Reshaping a nanobody against a helicase RNA-binding domain protein

Our target is a DEAD box helicase DbpA/CsdA RNA-binding domain-containing protein from an unclassified Mesorhizobium, possibly just one domain of it: MERFGQRVRTRDVVPVPSGSPVRLSLGFLHGANTPEAARILVKRQLPLRTAHAILTEMVDHGKAFVTVPCVDDLLALKNELSSAGVIAKVHAPRPISVREVRDRT

Our starting binder is a 118-residue nanobody: QVQLVESGGGLVQPGGSLRLSCAASGFTISTYAMNWYRQVPGQGLEWVTSILIGGNTKYADSVKGRFTVSRDNPKSTVSLQMNSLKPEDTGVYYCMAVSTTFRGEEHWGQGTQVTVSS

Computed backbone of the complex, before any changes:
Amino acid sequence: MERFGQRVRTRDVVPVPSGSPVRLSLGFLHGANTPEAARILVKRQLPLRTAHAILTEMVDHGKAFVTVPCVDDLLALKNELSSAGVIAKVHAPRPISVREVRDRT
Amino acid sequence: QVQLVESGGGLVQPGGSLRLSCAASGFTISTYAMNWYRQVPGQGLEWVTSILIGGNTKYADSVKGRFTVSRDNPKSTVSLQMNSLKPEDTGVYYCMAVSTTFRGEEHWGQGTQVTVSS
């Protein structure tokens, strides 16, 4: 977290334990190898049909969100996607609205 | 309509045990990765454990050896056996399902309170 650029809220920065589900945003800068990106996601137990649909959305709209069921090594996943031209950013899980979660706790 | 409902929470002394249940309705869990998260008031969600479609399990380091997750696909239920409970295990426990359909969407329960205190 950078001092003067520190707008990162605790909800937006989530520790990612090995093996946990990971919510990602996917984008790209210069042409993506979407067949390769799909294979990379399938290794993390995202079904192939879902991987293709998400990557199609990413290409069509510039960005897509997906929860990947099981990520043993987040850095490896991000590096592999980057080698296929796909840029992944980690996002907090999207539960019931923040207000509803606070009301319950 | 998809719904997850957690139950089995309560007050227990350190070293005690509890068994949580997550009942799914509106879908069959067989094509979902199923997860438990917990939240201490005023803090973020913490991943606890997952049980994947094929039955493989994953655990956070803080609960390995003490917690056991299981699924009963015909009954659309997931269970979390919690043994050797510690005060730091206190929180609201949420069941979460990751869909294998388009977008890998998350479905969340409303939570069940677990309190570990002497």

The site on the target spans a helical face with Thr50, Ala53, Ile54 and Glu57, a strand carrying Thr67, and loops around Pro21, Cys70 and Pro95. The nanobody meets it with CDR2, CDR3 and several framework residues. Numbering runs sequentially along each chain, with no antibody scheme. Every structure and outcome here is a model's prediction, and none is a laboratory measurement. We compare each variant with the parent, the best design so far.

We begin with L52F. The binder's Leu52, in CDR2, packs against the target's Cys70. For this variant, predicted association is strongly disfavored relative to the parent. The model finds no reliable way to dock it, perhaps because a rigid ring fits poorly where leucine sat.

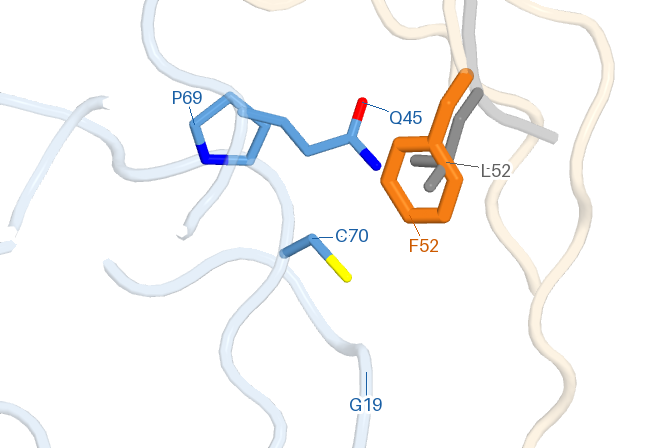
L52F near the target's Gly19, Gln45, Pro69 and Cys70, with the old side chain gray, the new one orange and target residues blue. Only one of the repeated predictions is pictured each time, with dashes for its possible hydrogen bonds; only those that persist from model to model count as bonds in the text.

R103N changes a CDR3 arginine that rests on the target's Ile54 and forms a salt bridge with Glu57. From what the model says, this likely weakens binding a great deal. No dependable pose emerges. Asparagine is shorter and neutral, so it plausibly gives up both reach and charge pairing.

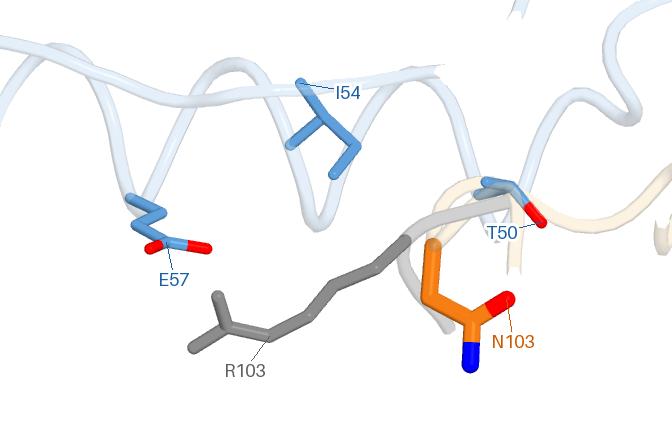
R103N laid onto the parent's pose, with the target's Thr50, Ile54 and Glu57.

Nearby in CDR3, T101S alters a threonine that only grazes the target's Thr50. The mutant is predicted to bind about as avidly as the parent, which we keep. Serine makes the same faint contact, suggesting that the missing methyl group contributes little.

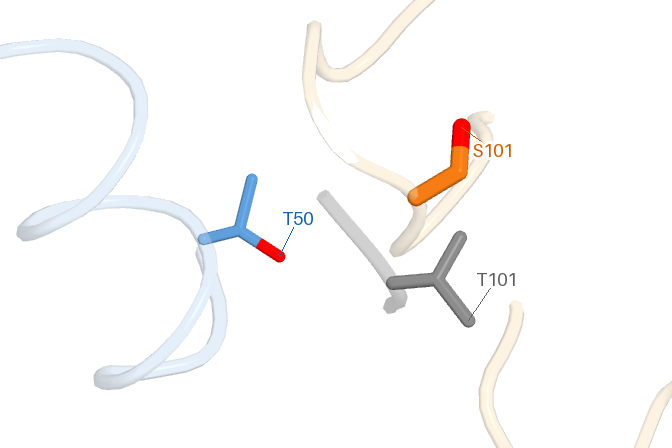
T101S beside the target's Thr50.

L52Y returns to the leucine lying against the target's Cys70. Here, computed association is less favorable than for the parent. Tyrosine packs on the target's Gln45 and Cys70 and hydrogen bonds to the backbone of Gly19. That bond may explain why it fares less badly than phenylalanine, without making up for an awkward ring.

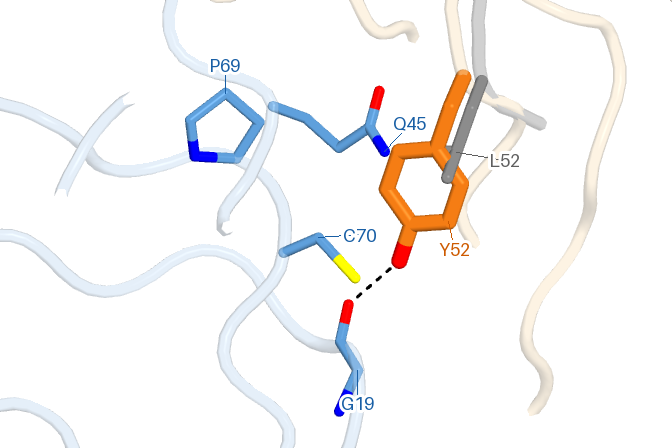
L52Y among the target's Gly19, Gln45, Pro69 and Cys70.

Now take E106D. The binder's Glu106, in CDR3, packs against the target's Thr67 and hydrogen bonds both to it and to the backbone of Arg94. The model suggests this change sharply diminishes binding, and it cannot place the variant with confidence. Aspartate keeps the charge but is one carbon shorter, so reach probably matters.

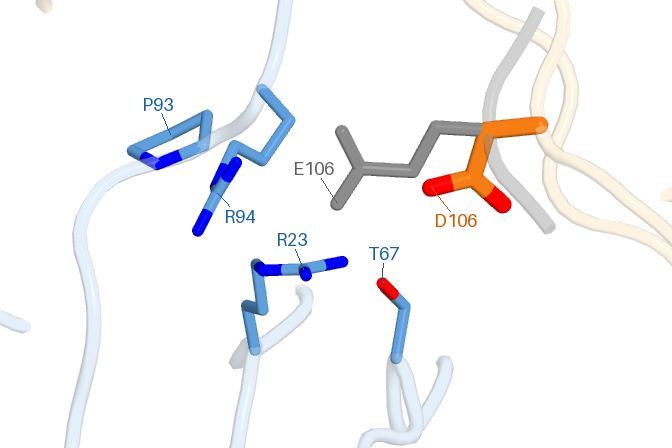
E106D laid onto the parent's pose, with the target's Arg23, Thr67, Pro93 and Arg94.

E106Y replaces the same glutamate, the partner of the target's Thr67 and Arg94. This mutant is expected to bind far less avidly than the parent. Again the docking is uncertain. Tyrosine has length but is bulky and uncharged, so the two results together suggest a need for a carboxylate at the right distance.

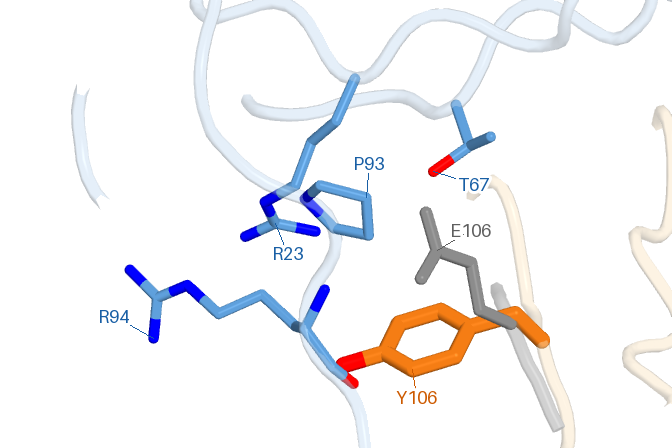
E106Y laid onto the parent's pose, with the target's Arg23, Thr67, Pro93 and Arg94.

V98G removes a CDR3 side chain that also leans on the target's Thr67. Predicted association falls far below the parent's, and no convincing complex forms. Glycine probably leaves a gap, and its flexibility may loosen the base of the loop.

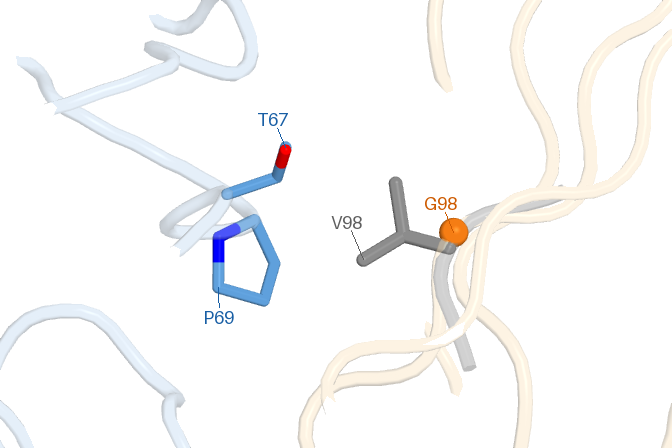
V98G laid onto the parent's pose, with the target's Thr67 and Pro69.

With L52R, the leucine on the target's Cys70 becomes arginine. According to the model, this likely impairs binding severely. The variant has no trustworthy pose, and a long, charged side chain seems ill suited to a spot that compact, nonpolar leucine fills.

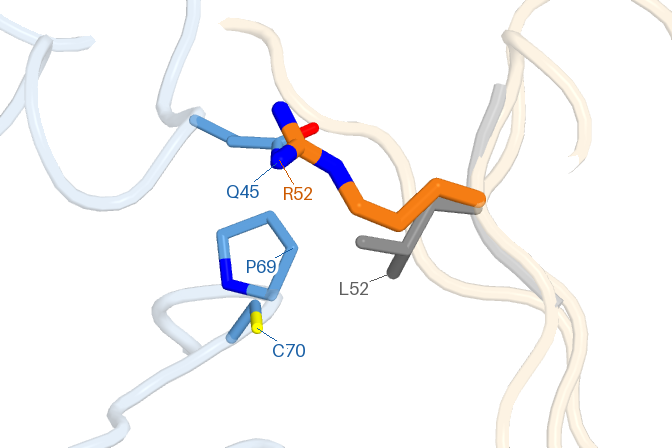
L52R laid onto the parent's pose, with the target's Gln45, Pro69 and Cys70.

T101I revisits the threonine that brushes the target's Thr50. The prediction is that this mutant binds much less avidly than the parent, and its placement is unresolved. So faint a contact hardly explains that. Since serine is tolerated, the loop may need something small or polar here.

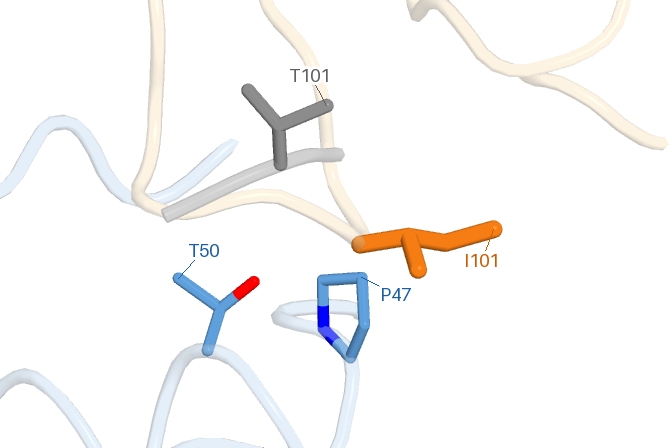
T101I laid onto the parent's pose, with the target's Pro47 and Thr50.

M96I+T101A makes two changes in CDR3, where Met96 packs on the target's Pro21 and Thr101 just skims Thr50. Modelled association is heavily disfavored relative to the parent, with no settled pose. Branched isoleucine may fit worse than flexible methionine, or alanine may lack a useful hydroxyl; we cannot separate the two.

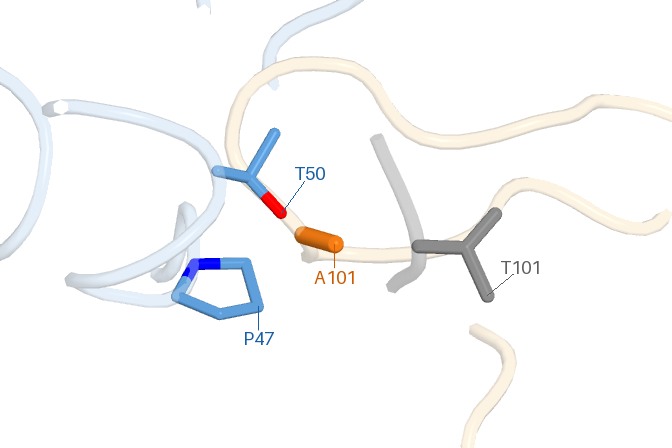
T101A laid onto the parent's pose, with the target's Pro47 and Thr50.

Next comes N35V+I53Y. The binder's Asn35, in CDR1, scarcely meets the target's Pro21, and Ile53, in CDR2, has no consistent contact. From what the model says, the pair likely enhances binding, and it becomes the parent. Val35 now packs on the target's Pro21, and Tyr53 on Gln45 and Pro47.

The pose shifts as well. The binder's Leu52 reaches the target's Gln45, Trp108 reaches Ile96, and the Gly104 backbone hydrogen bonds to Arg23, while Thr100 loses its hold on Pro47 and Thr50. Prolines offer good surfaces for nonpolar and aromatic side chains, which may explain the gain, though neither change can take the credit alone.

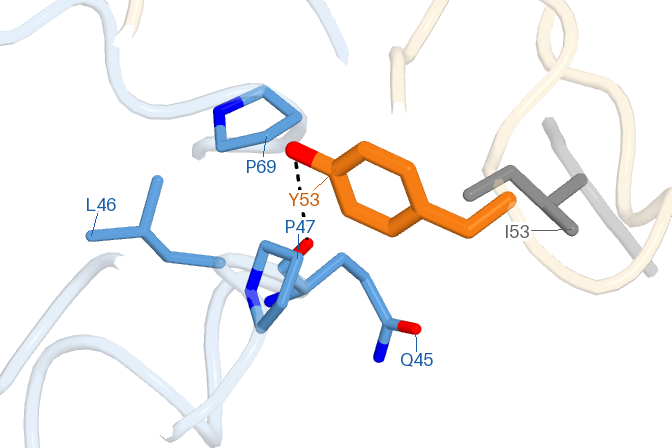
I53Y with the target's Gln45, Leu46, Pro47 and Pro69.

On this parent we try V35F+L52W. Val35 sits on the target's Pro21, and Leu52 on Gln45 and Cys70. The mutant should, by prediction, bind far less avidly than the parent. The model cannot seat it reliably. Crowding is a reasonable guess, consistent with the earlier rings at position 52, but either change could be responsible.

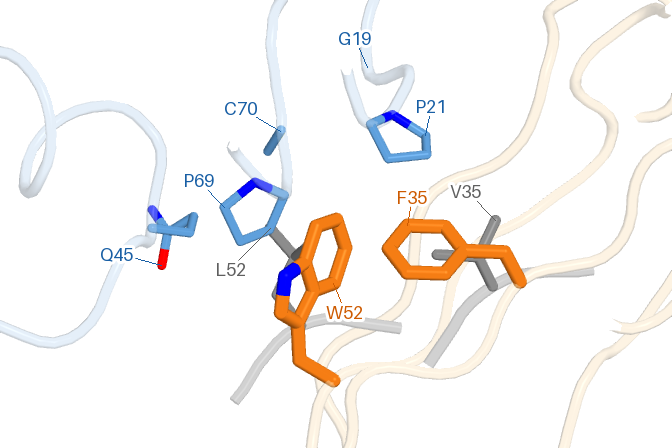
V35F+L52W with the target's Gly19, Pro21, Gln45, Pro69 and Cys70.

Y32H changes a CDR1 tyrosine that makes no lasting contact with the target. For this variant, predicted association is favored over the parent, so we carry it forward. His32 has no steady contact either. Elsewhere, the binder's Thr100 regains its backbone hydrogen bond to the target's Thr50, while Gly104 loses its bond to Arg23 and Glu106 its bond to Arg94. These contacts give no clear explanation; the effect may be indirect, through loop shape.

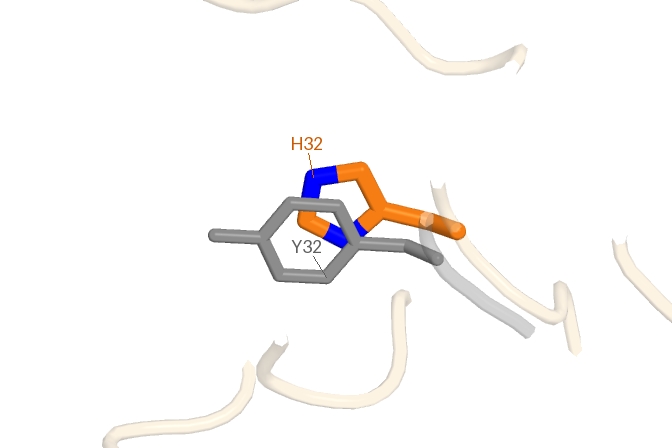
Y32H, with no target residue close enough to be drawn.

F102K replaces a CDR3 phenylalanine that by now lies across the target's Ala53, Ile54 and Glu57. The model indicates that this likely strengthens binding, and the variant becomes the parent. Lys102 packs on the target's Ala53 and Glu57, and the binder's Gly104 recovers its backbone bond to Arg23. A positive charge near Glu57 may help, although no salt bridge appears.

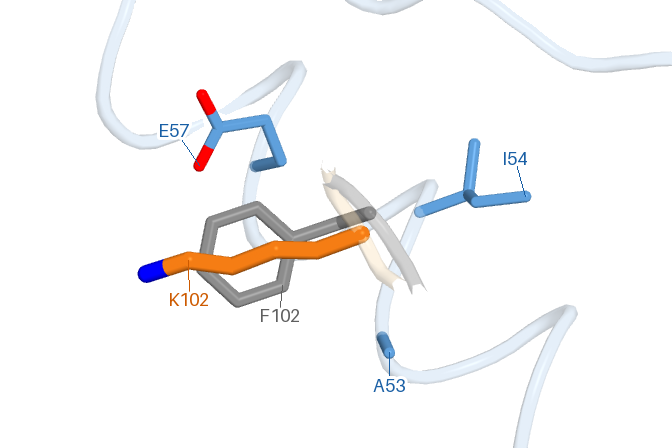
F102K against the target's Ala53, Ile54 and Glu57.

Consider A33S+R103T. The binder's Ala33, in CDR1, lightly touches the target's Pro69, and Arg103 in this parent only grazes Phe65. This mutant is expected to bind much less avidly than the parent. Ser33 stays marginal, while Thr103 packs on the target's Ala53 and Ile54 and hydrogen bonds to Glu57.

The binder's Thr100 also gains Pro47, but Lys102 loses both its contacts and Tyr53 loses Gln45. Threonine may be displacing lysine from the helix, so new contacts need not mean a better interface. As with R103N, a positive charge is gone too, but we cannot rule out the change at position 33.

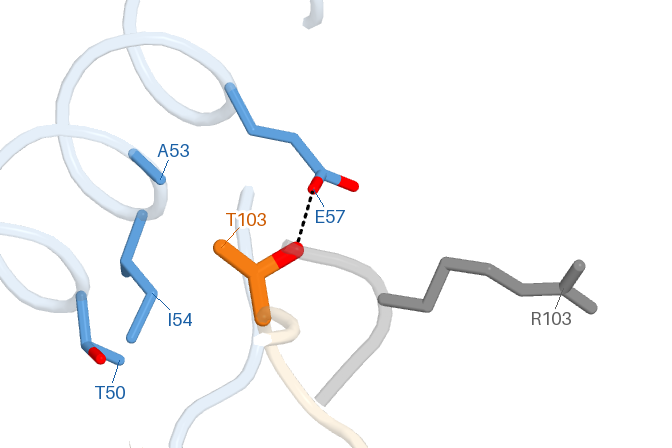
R103T with the target's Thr50, Ala53, Ile54 and Glu57, the parent laid onto the new pose.

In L52F+T100I, we change Leu52, which now packs on the target's Gln45, Pro69 and Cys70, and Thr100, which makes a backbone hydrogen bond to Thr50. Computed association is strongly disfavored relative to the parent, and no credible pose results. L52F alone was damaging on the starting design, so it may be enough here, leaving the effect of T100I unknown.

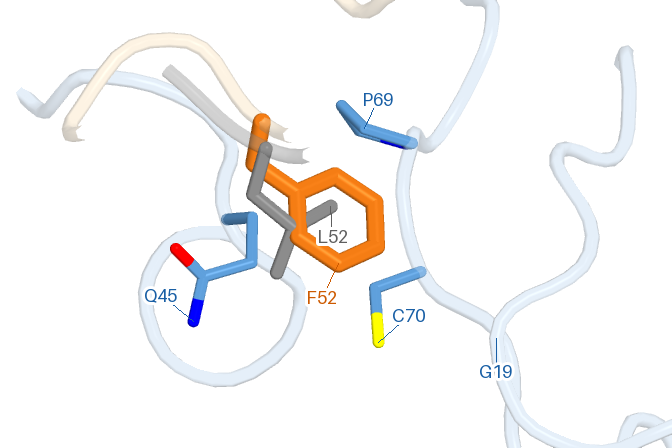
L52F near the target's Gly19, Gln45, Pro69 and Cys70.

The best design overall therefore carries Y32H+N35V+I53Y+F102K. It is predicted to bind far better than the start, with a confidently modelled interface, and its sequence is: QVQLVESGGGLVQPGGSLRLSCAASGFTISTHAMVWYRQVPGQGLEWVTSILYGGNTKYADSVKGRFTVSRDNPKSTVSLQMNSLKPEDTGVYYCMAVSTTKRGEEHWGQGTQVTVSS

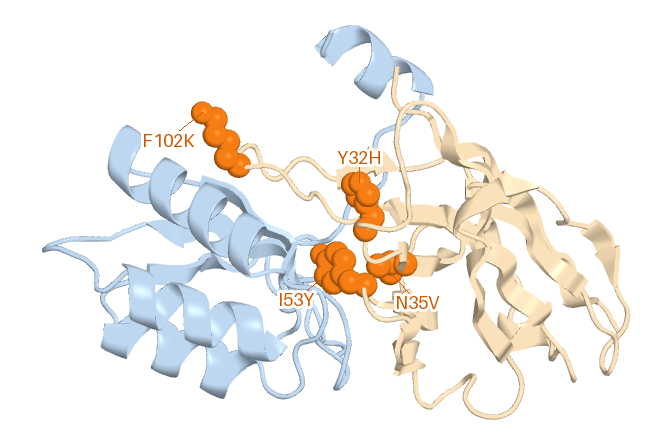
The final complex, with the target pale blue, the binder pale orange and the side chains that differ from the start as orange spheres.

So what does this target want? Along its proline-rich loops, the predictions favor well-fitted nonpolar and aromatic side chains. The binder's Val35 and Trp47 cover the target's Pro21, and Tyr53 lies over Gln45, Pro47 and Pro69, with Val35 and Tyr53 supported only as a pair. Leu52 fits against the target's Cys70. The framework's Tyr37, Leu45 and Trp108 cover the stretch from Pro93 to Pro95, though no variant probes them or Trp47.

In CDR3, the predictions favor valine at 98 against the target's Thr67, and glutamate at 106, which in the final design hydrogen bonds to Thr67 and forms a salt bridge with Arg23. The binder's Thr100 and Gly104 add backbone hydrogen bonds, and lysine at 102 suits the helix near the target's Glu57. They also favor keeping arginine at 103, threonine or serine at 101, and histidine at 32, despite their slight or absent contacts. They argue against rings or arginine at 52, glycine at 98, isoleucine at 101, short neutral residues at 103, and aspartate or tyrosine at 106.